Scientist: The target is a MafI family immunity protein from Enterobacterales: MFAERIISFGRKLNGKLDQGLLDGALDYIKFNEEPLALEILCDHICEYDINVSQAEYDEVIELAKDMGFDINDAPYKHMKDLVI

The starting binder is this nanobody, numbered sequentially: QVQLVESGGGLVQAGGSLRLSCAASGFTVGSYPSGWYRQAPGKEREFVAAILLYSGSTYYADSVKGRFTISRDNAKNTVYLQMNSLKPEDTAVYYCAVHLGGREADSGNHQYWGQGTQVTVSS

Backbone model:
């Protein structure tokens, strides 16, 4: 359900985010901690200034909303500054 | 060599408090998300708490919210878990863990665990 959407989004970070960091974030899905997995991905995007497309941004924001996150809080509110 | 060493466990009566420490070596703890997990006898390992890098946000399993607090001291390269209002169901071996980037990790293994520290809460 959310797991597939989180993994699909994470694959779009291949080549942009360090693979070890990406794999580490996605590993939380194994612990049934899907919200934490998404939060860590977005935390990494902001920490490492990972640029995203408008489509990627729209995707992750919709996913965050669907999972019940407040997109006006960090890290989500800061991610729009990374859209190119 | 990456190493995580937990300490601070012990026997405590219900309603009591303990503070667990996770001392890290071979990497900088403040450069990665860190977490605490636990495993009771005959049960699967479960998530307890995590602290994130960029936001500094903390996350907790529902069973421990309001009672446990994760924190990080970068000067000591250490992550803490403050456990208050302990219940017998908190009895478990507690582990800290980290997922490292490729520069610090062994080839093919990005997840590192400590040896664990026993927490026993008597009724």
């Amino acid at each position: 359900m959310f797991a597939e959407r989180i993994i699909s989004f994470g694959r779009k970070l291949n080549g942009k985010l360090d693979q070890g960091l990406l794999d580490g974030a996605l590993d939380y899905i194994k612990f049934n901690e899907e919200p934490l997995a998404l939060e860590i991905l977005c935390d990494h995007i902001c920490e490492y200034d990972i640029n995203v497309s408008q489509a990627e941004y729209d995707e992750v924001i919709e996913l965050a909303k669907d999972m019940g996150f407040d997109i006006n809080d960090a890290p989500y509110k800061h991610m729009k500054d990374l859209v190119i | 060599q990456v190493q995580l060493v937990e300490s601070g466990g012990g026997l405590v009566q219900a309603g009591g408090s303990l503070r667990l420490s996770c001392a890290a070596s071979g990497f900088t703890v403040g450069s990665y998300p860190s977490g605490w997990y636990r495993q009771a006898p005959g049960k699967e390992r479960e998530f307890v708490a995590a602290i994130l890098l960029y936001s500094g946000s903390t996350y907790y399993a529902d069973s421990v919210k309001g009672r446990f607090t994760i924190s990080r001291d970068n000067a000591k390269n250490t992550v803490y878990l403050q456990m208050n209002s302990l219940k017998p169901e908190d009895t478990a071996v507690y582990y800290c863990a980290v997922h490292l980037g490729g520069r610090e990790a062994d080839s093919g293994n990005h997840q590192y665990w400590g040896q664990g520290t026993q927490v026993t809460v008597s009724s």

Colleague: Every structure and outcome here is a computed prediction, with no experimental confirmation.

Scientist: Binder G101, in CDR3, only grazes target D18 and L21. Weaker or stronger: the binder with G101->I?

Colleague: Weaker, by prediction, so the starting design remains our reference. The mutant cannot be placed reliably on the target, which leaves no contacts to explain the drop.

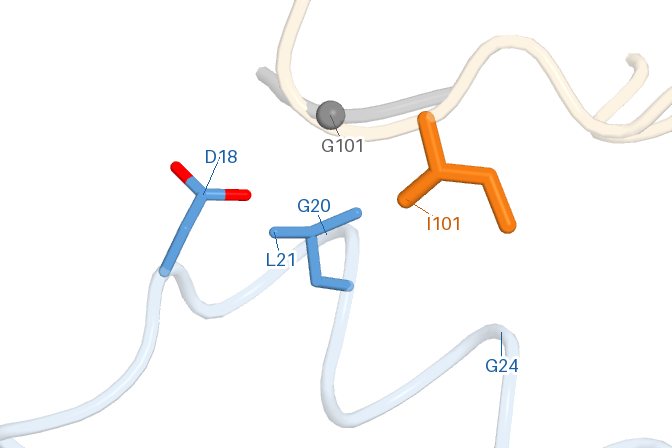
G101->I, with the old residue in gray, the new one in orange, and target D18, G20, L21 and G24 in blue. Here and below, any dashes link polar atoms that lie close in one sampled model; some don't hold up in repeat predictions, and the text doesn't count them.

Scientist: Take P33->V, G101->P and G102->S together. P33, in CDR1, rests against target I40 and H44, G101 grazes target D18 and L21, and G102's backbone hydrogen-bonds to D18. Claim: this mutant beats the reference. Agree or disagree?

Colleague: Agree, it is predicted to bind better and becomes the reference. V33 keeps target I40, P101 settles against target D18 and L21, and S102 adds a hydrogen bond to target G20's backbone. CDR3 may be better anchored, though no single mutation can take the credit.

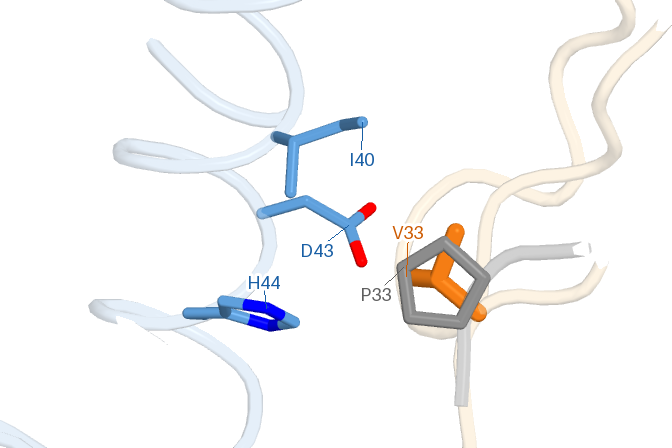
P33->V beside target I40, D43 and H44.

Scientist: H110, in CDR3, lies against target D23. True or false: H110->N would boost affinity.

Colleague: False; predicted affinity stays level, and the reference keeps histidine. Asparagine touches target G20 instead, perhaps an even trade.

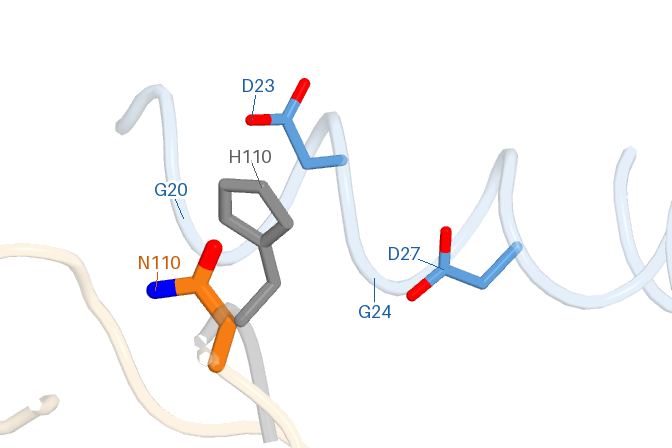
H110->N with target G20, D23, G24 and D27.

Scientist: Y54, in CDR2, nestles among target D43, C46, E47, P75 and H78, hydrogen-bonding to H78 and, through its backbone, to D43. Weaker or stronger with Y54->F?

Colleague: Neither, as modelled, so tyrosine stays. Phenylalanine loses the bond to target H78 and the contact with P75 but keeps the rest, suggesting that the ring matters more than the hydroxyl.

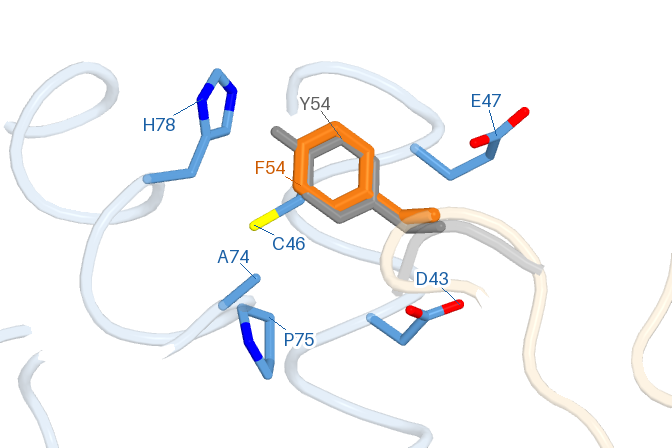
Y54->F among target D43, C46, E47, P75 and H78.

Scientist: Neighbouring L53 touches target E47, and its backbone hydrogen-bonds to target D43. Claim: L53->P makes a better binder. Agree or disagree?

Colleague: Agree, predicted binding is far better, and this is the new reference. Proline gives up the backbone bond but presses against both target D43 and E47. Its compact ring probably fits this helix face well, and may also steady the loop.

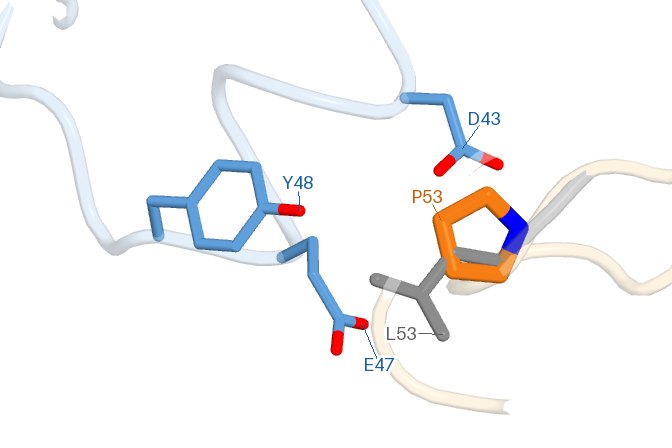
L53->P beside target D43, E47 and Y48.

Scientist: H110 now contacts target D23 and G24. True or false: H110->N would raise affinity in this background.

Colleague: True, predicted affinity goes up, and N110 joins the reference. Yet it only brushes target G20, and binder H99 loses a hydrogen bond to target Y28, so the contacts don't explain the gain. This mutation is neutral before L53->P, so its value appears to depend on context.

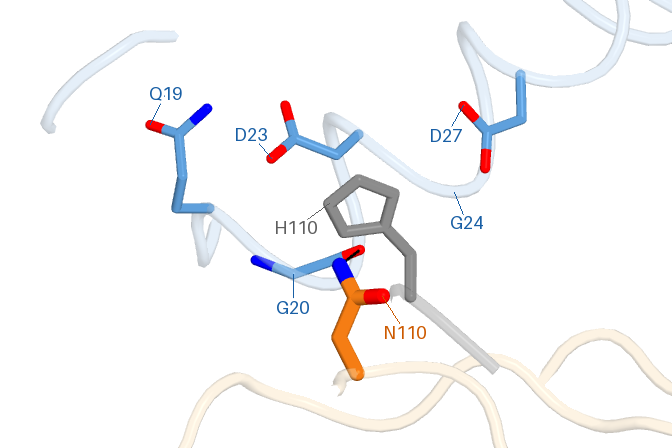
H110->N with target Q19, G20, D23, G24 and D27.

Scientist: H99, in CDR3, sits against target G24. Weaker or stronger with H99->E?

Colleague: Weaker in the prediction, so the reference stands. Glutamate still touches target G24, while framework Y37 loses its packing against target Y28 and CDR2 gains contacts. One possibility is that a negative charge without a bonding partner is costly near target D27.

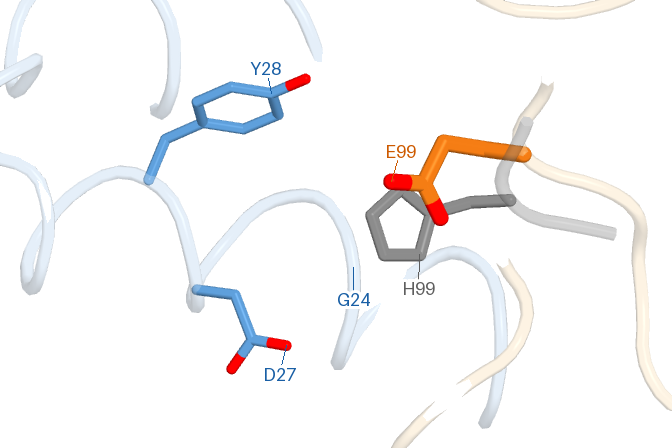
H99->E near target G24, D27 and Y28.

Scientist: P53 leans on target D43 and E47. Claim: P53->K improves on the reference. Agree or disagree?

Colleague: Disagree; it is predicted to bind far worse, and proline stays. Lysine forms a salt bridge with target E47 but leaves D43, and binder S31 loses its backbone bond to target Y48. A flexible charge pair apparently cannot replace the close fit.

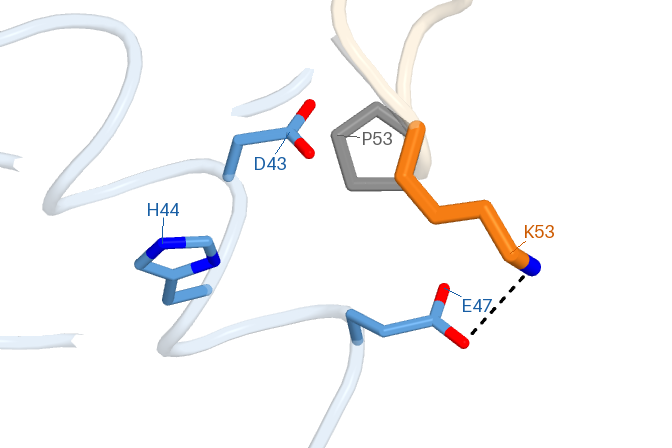
P53->K beside target D43, H44 and E47.

Scientist: Consider Y32->R and S34->M in CDR1 with H99->E and A105->S in CDR3. Y32 touches target L21 and Y48, H99 touches target G24, and the others have no stable contact. True or false: together they boost affinity.

Colleague: True, computed affinity rises, and all four enter the reference. R32, M34 and S105 make no lasting target contact, but E99 now lies against target L21 and hydrogen-bonds to target H44. Binder S102 also gains a side-chain bond to target D18. Since H99->E alone is unfavorable, its companions may help it reach a partner, though their separate roles are unresolved.

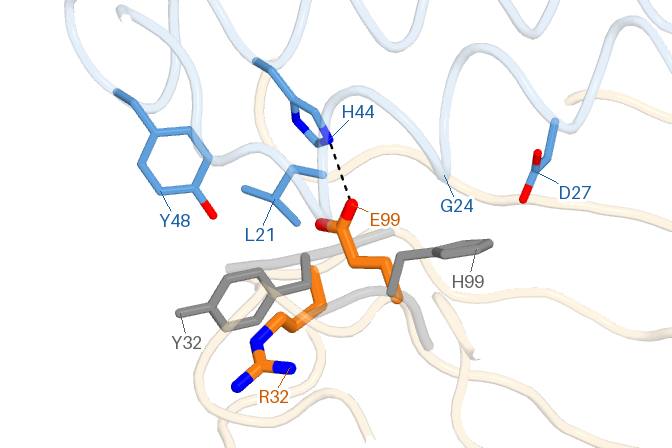
H99->E and Y32->R with target L21, G24, D27, H44 and Y48.

Scientist: E99 has those contacts, P101 touches target L21, S102 bonds to target D18 and G20, and M34 has no steady partner. Weaker or stronger with M34->S, E99->D, P101->S and S102->G?

Colleague: Far weaker, the prediction says, so none is kept. D99 loses the bond to target H44, S101 only skims target D18 and L21, and G102 retains just the backbone bond to D18. S34 stays out of contact. The smaller side chains plausibly loosen CDR3, but their effects cannot be separated.

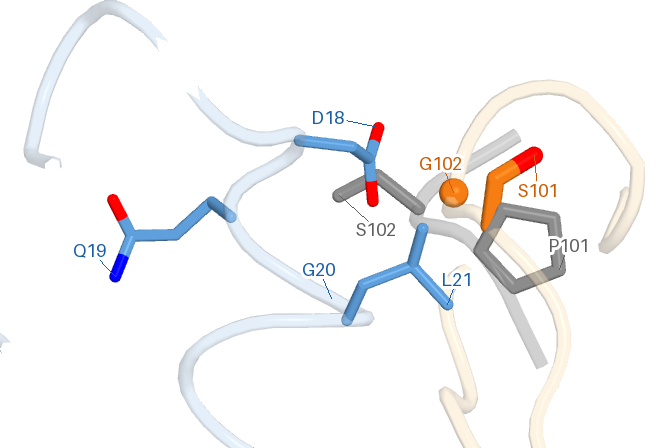
S102->G and P101->S beside target D18, Q19, G20 and L21.

Scientist: P53 now touches only target D43. Claim: P53->Y gives a better binder. Agree or disagree?

Colleague: Disagree; modelled binding is about equal, so proline remains. Tyrosine lies along target D43, H44 and E47, bonding to H44 and, through its backbone, to D43. Proline's rigidity therefore seems dispensable. Both residues put a ring against D43, which may be what leucine and lysine lack.

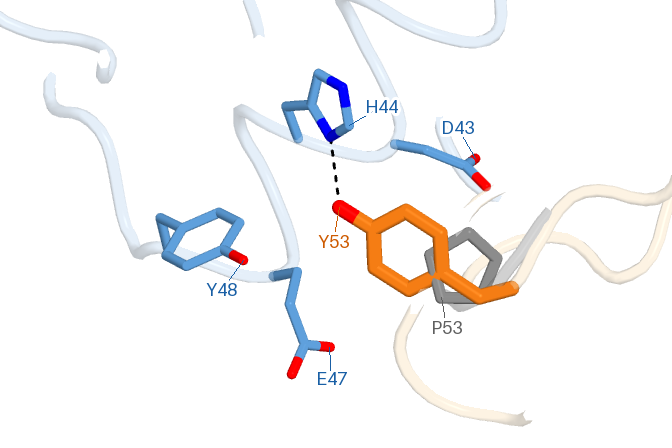
P53->Y with target D43, H44, E47 and Y48.

Scientist: V33 contacts target I40, P53 target D43, P101 target L21, and S102 target D18 and G20. True or false: V33->D, P53->V, P101->S and S102->G together would raise affinity.

Colleague: False; predicted affinity falls sharply, and the reference holds. D33 sits close to target D43 and E47, where like charges probably repel. V53 touches target E47 instead of D43, S101 shifts to target D18 and Y48, and G102 loses serine's side-chain bonds. Any of these could contribute.

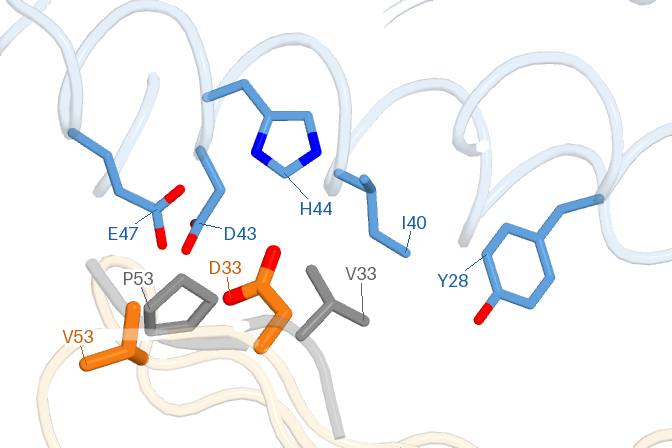
V33->D and P53->V near target I40, D43, H44 and E47.

Scientist: D106, in CDR3, has no persistent target contact. Weaker or stronger with D106->G?

Colleague: Weaker, as computed, so aspartate stays. Glycine has no steady contact either, but binder E99 leaves target L21 and H44 for Y28, and binder Q111 loses its bond to Y28. The effect looks indirect, perhaps because glycine lets the loop rearrange.

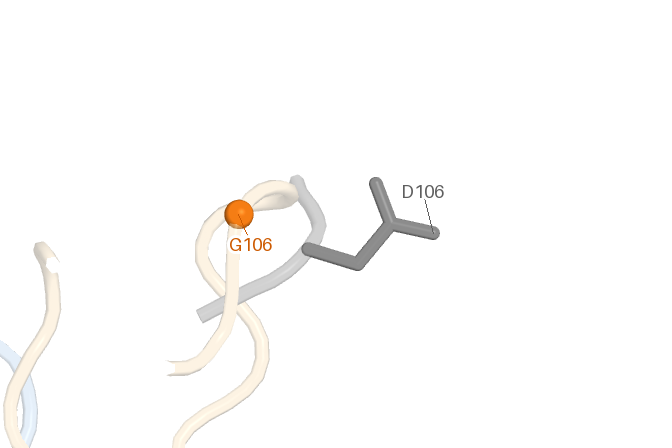
D106->G, with the old binder laid onto the new pose and no target residue near enough to draw.

Scientist: Y54 occupies its patch from target D43 to H78, E99 bonds to target H44, and both E99 and P101 touch target L21. Claim: Y54->R, E99->R and P101->S together beat the reference. Agree or disagree?

Colleague: Disagree; the mutant is expected to bind worse and is set aside. R54 forms salt bridges with target D43 and E47 but loses P75 and H78, while binder L52 and S55 let go of D43. R99 and S101 still touch target L21, but the H44 bond is gone. The new charge pairs may not repay the lost packing and hydrogen bonds.

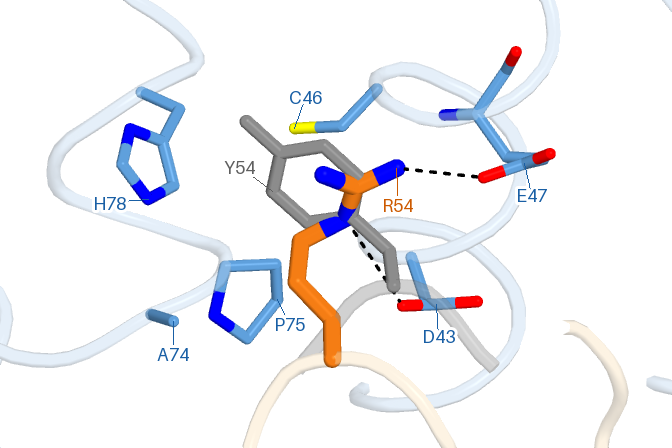
Y54->R among target D43, C46, E47, P75 and H78.

Scientist: P53 and Y54 both meet target D43, P101 touches target L21, and N110 now rests on target D23 and G24 and bonds to D27. True or false: P53->G, Y54->F, P101->S and N110->Y together would boost affinity.

Colleague: False; predicted affinity drops a long way, leaving the reference unchanged. G53 offers only a backbone bond to target D43, and Y110 trades asparagine's contacts for target G20. F54 keeps the ring's packing, and S101 touches target D18 and L21. Y54->F alone is neutral in an earlier background, so the other mutations are likelier causes.

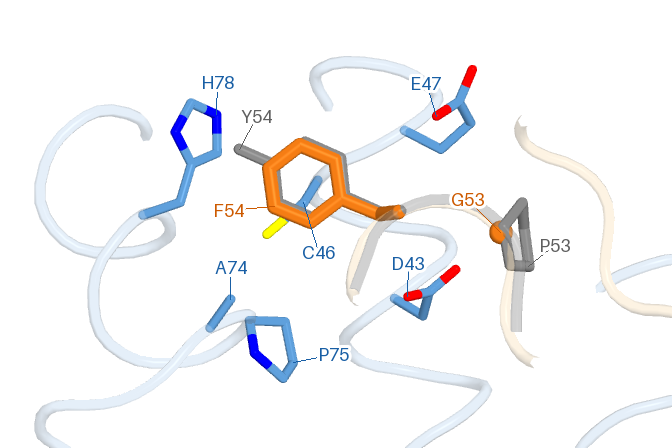
Y54->F and P53->G with target D43, C46, E47, A74, P75 and H78.

Scientist: P101 sits against target L21. Weaker or stronger with P101->K?

Colleague: Neither, by prediction, so proline is retained. Lysine reaches target D18, L21 and Y48, but binder S102 loses its bond to target G20 and framework F47 leaves target F31. The gains and losses may cancel.

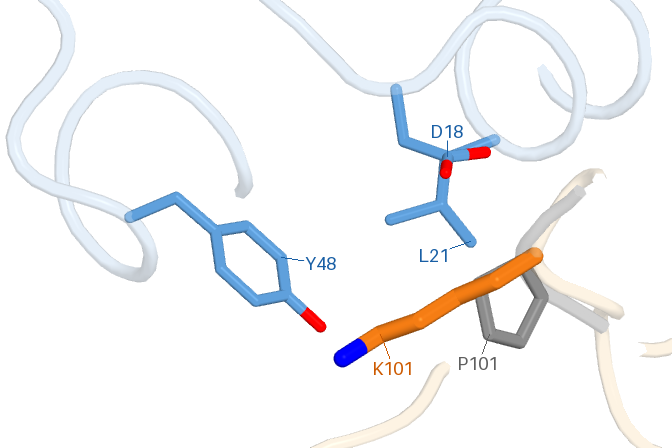
P101->K beside target D18, L21 and Y48.

Scientist: Which design comes out best overall?

Colleague: The current reference, predicted to bind far better than the start. It carries Y32->R, P33->V, S34->M, L53->P, H99->E, G101->P, G102->S, A105->S and H110->N. Its sequence is: QVQLVESGGGLVQAGGSLRLSCAASGFTVGSRVMGWYRQAPGKEREFVAAILPYSGSTYYADSVKGRFTISRDNAKNTVYLQMNSLKPEDTAVYYCAVELPSRESDSGNNQYWGQGTQVTVSS

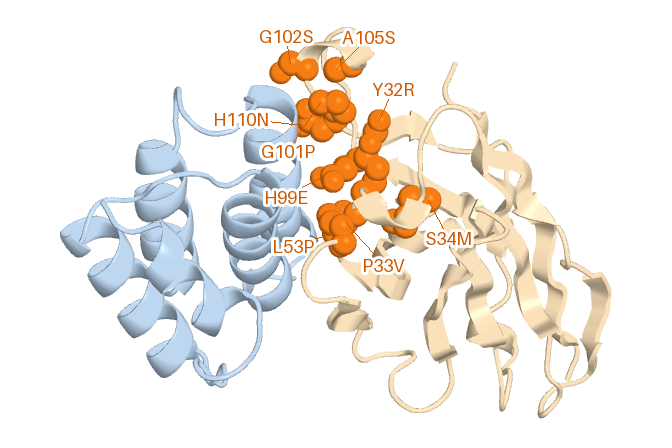
The final complex, with the target in pale blue, the binder in pale orange, and side chains that differ from the start as orange spheres.

Scientist: So what does this target want from a binder?

Colleague: The predictions favor a CDR2 that fits closely along the target's acidic helix from E39 to E47. That means leucine at binder position 52, proline or tyrosine at 53, an aromatic ring at 54, and hydrogen-bonding hydroxyls at 55, 57 and 59. Nearby, nonpolar V33 and A50 cover target I40 and L36, and the framework aromatics Y37 and F47 meet target Y28 and F31.

In CDR3 they favor polar side chains with partners: E99 with target H44, S102 with target D18 and G20, N110 with target D27, and Q111 with target Y28. Support for E99 and S102 comes from combined mutations. Proline or lysine at 101 can cover target L21.

They disfavor isoleucine at 101, glycine at 106, and trading CDR2's close packing for salt bridges, however inviting the acidic surface looks. With less certainty, because the mutations come in groups, they also argue against an acid at 33 and glycine at 53 or 102.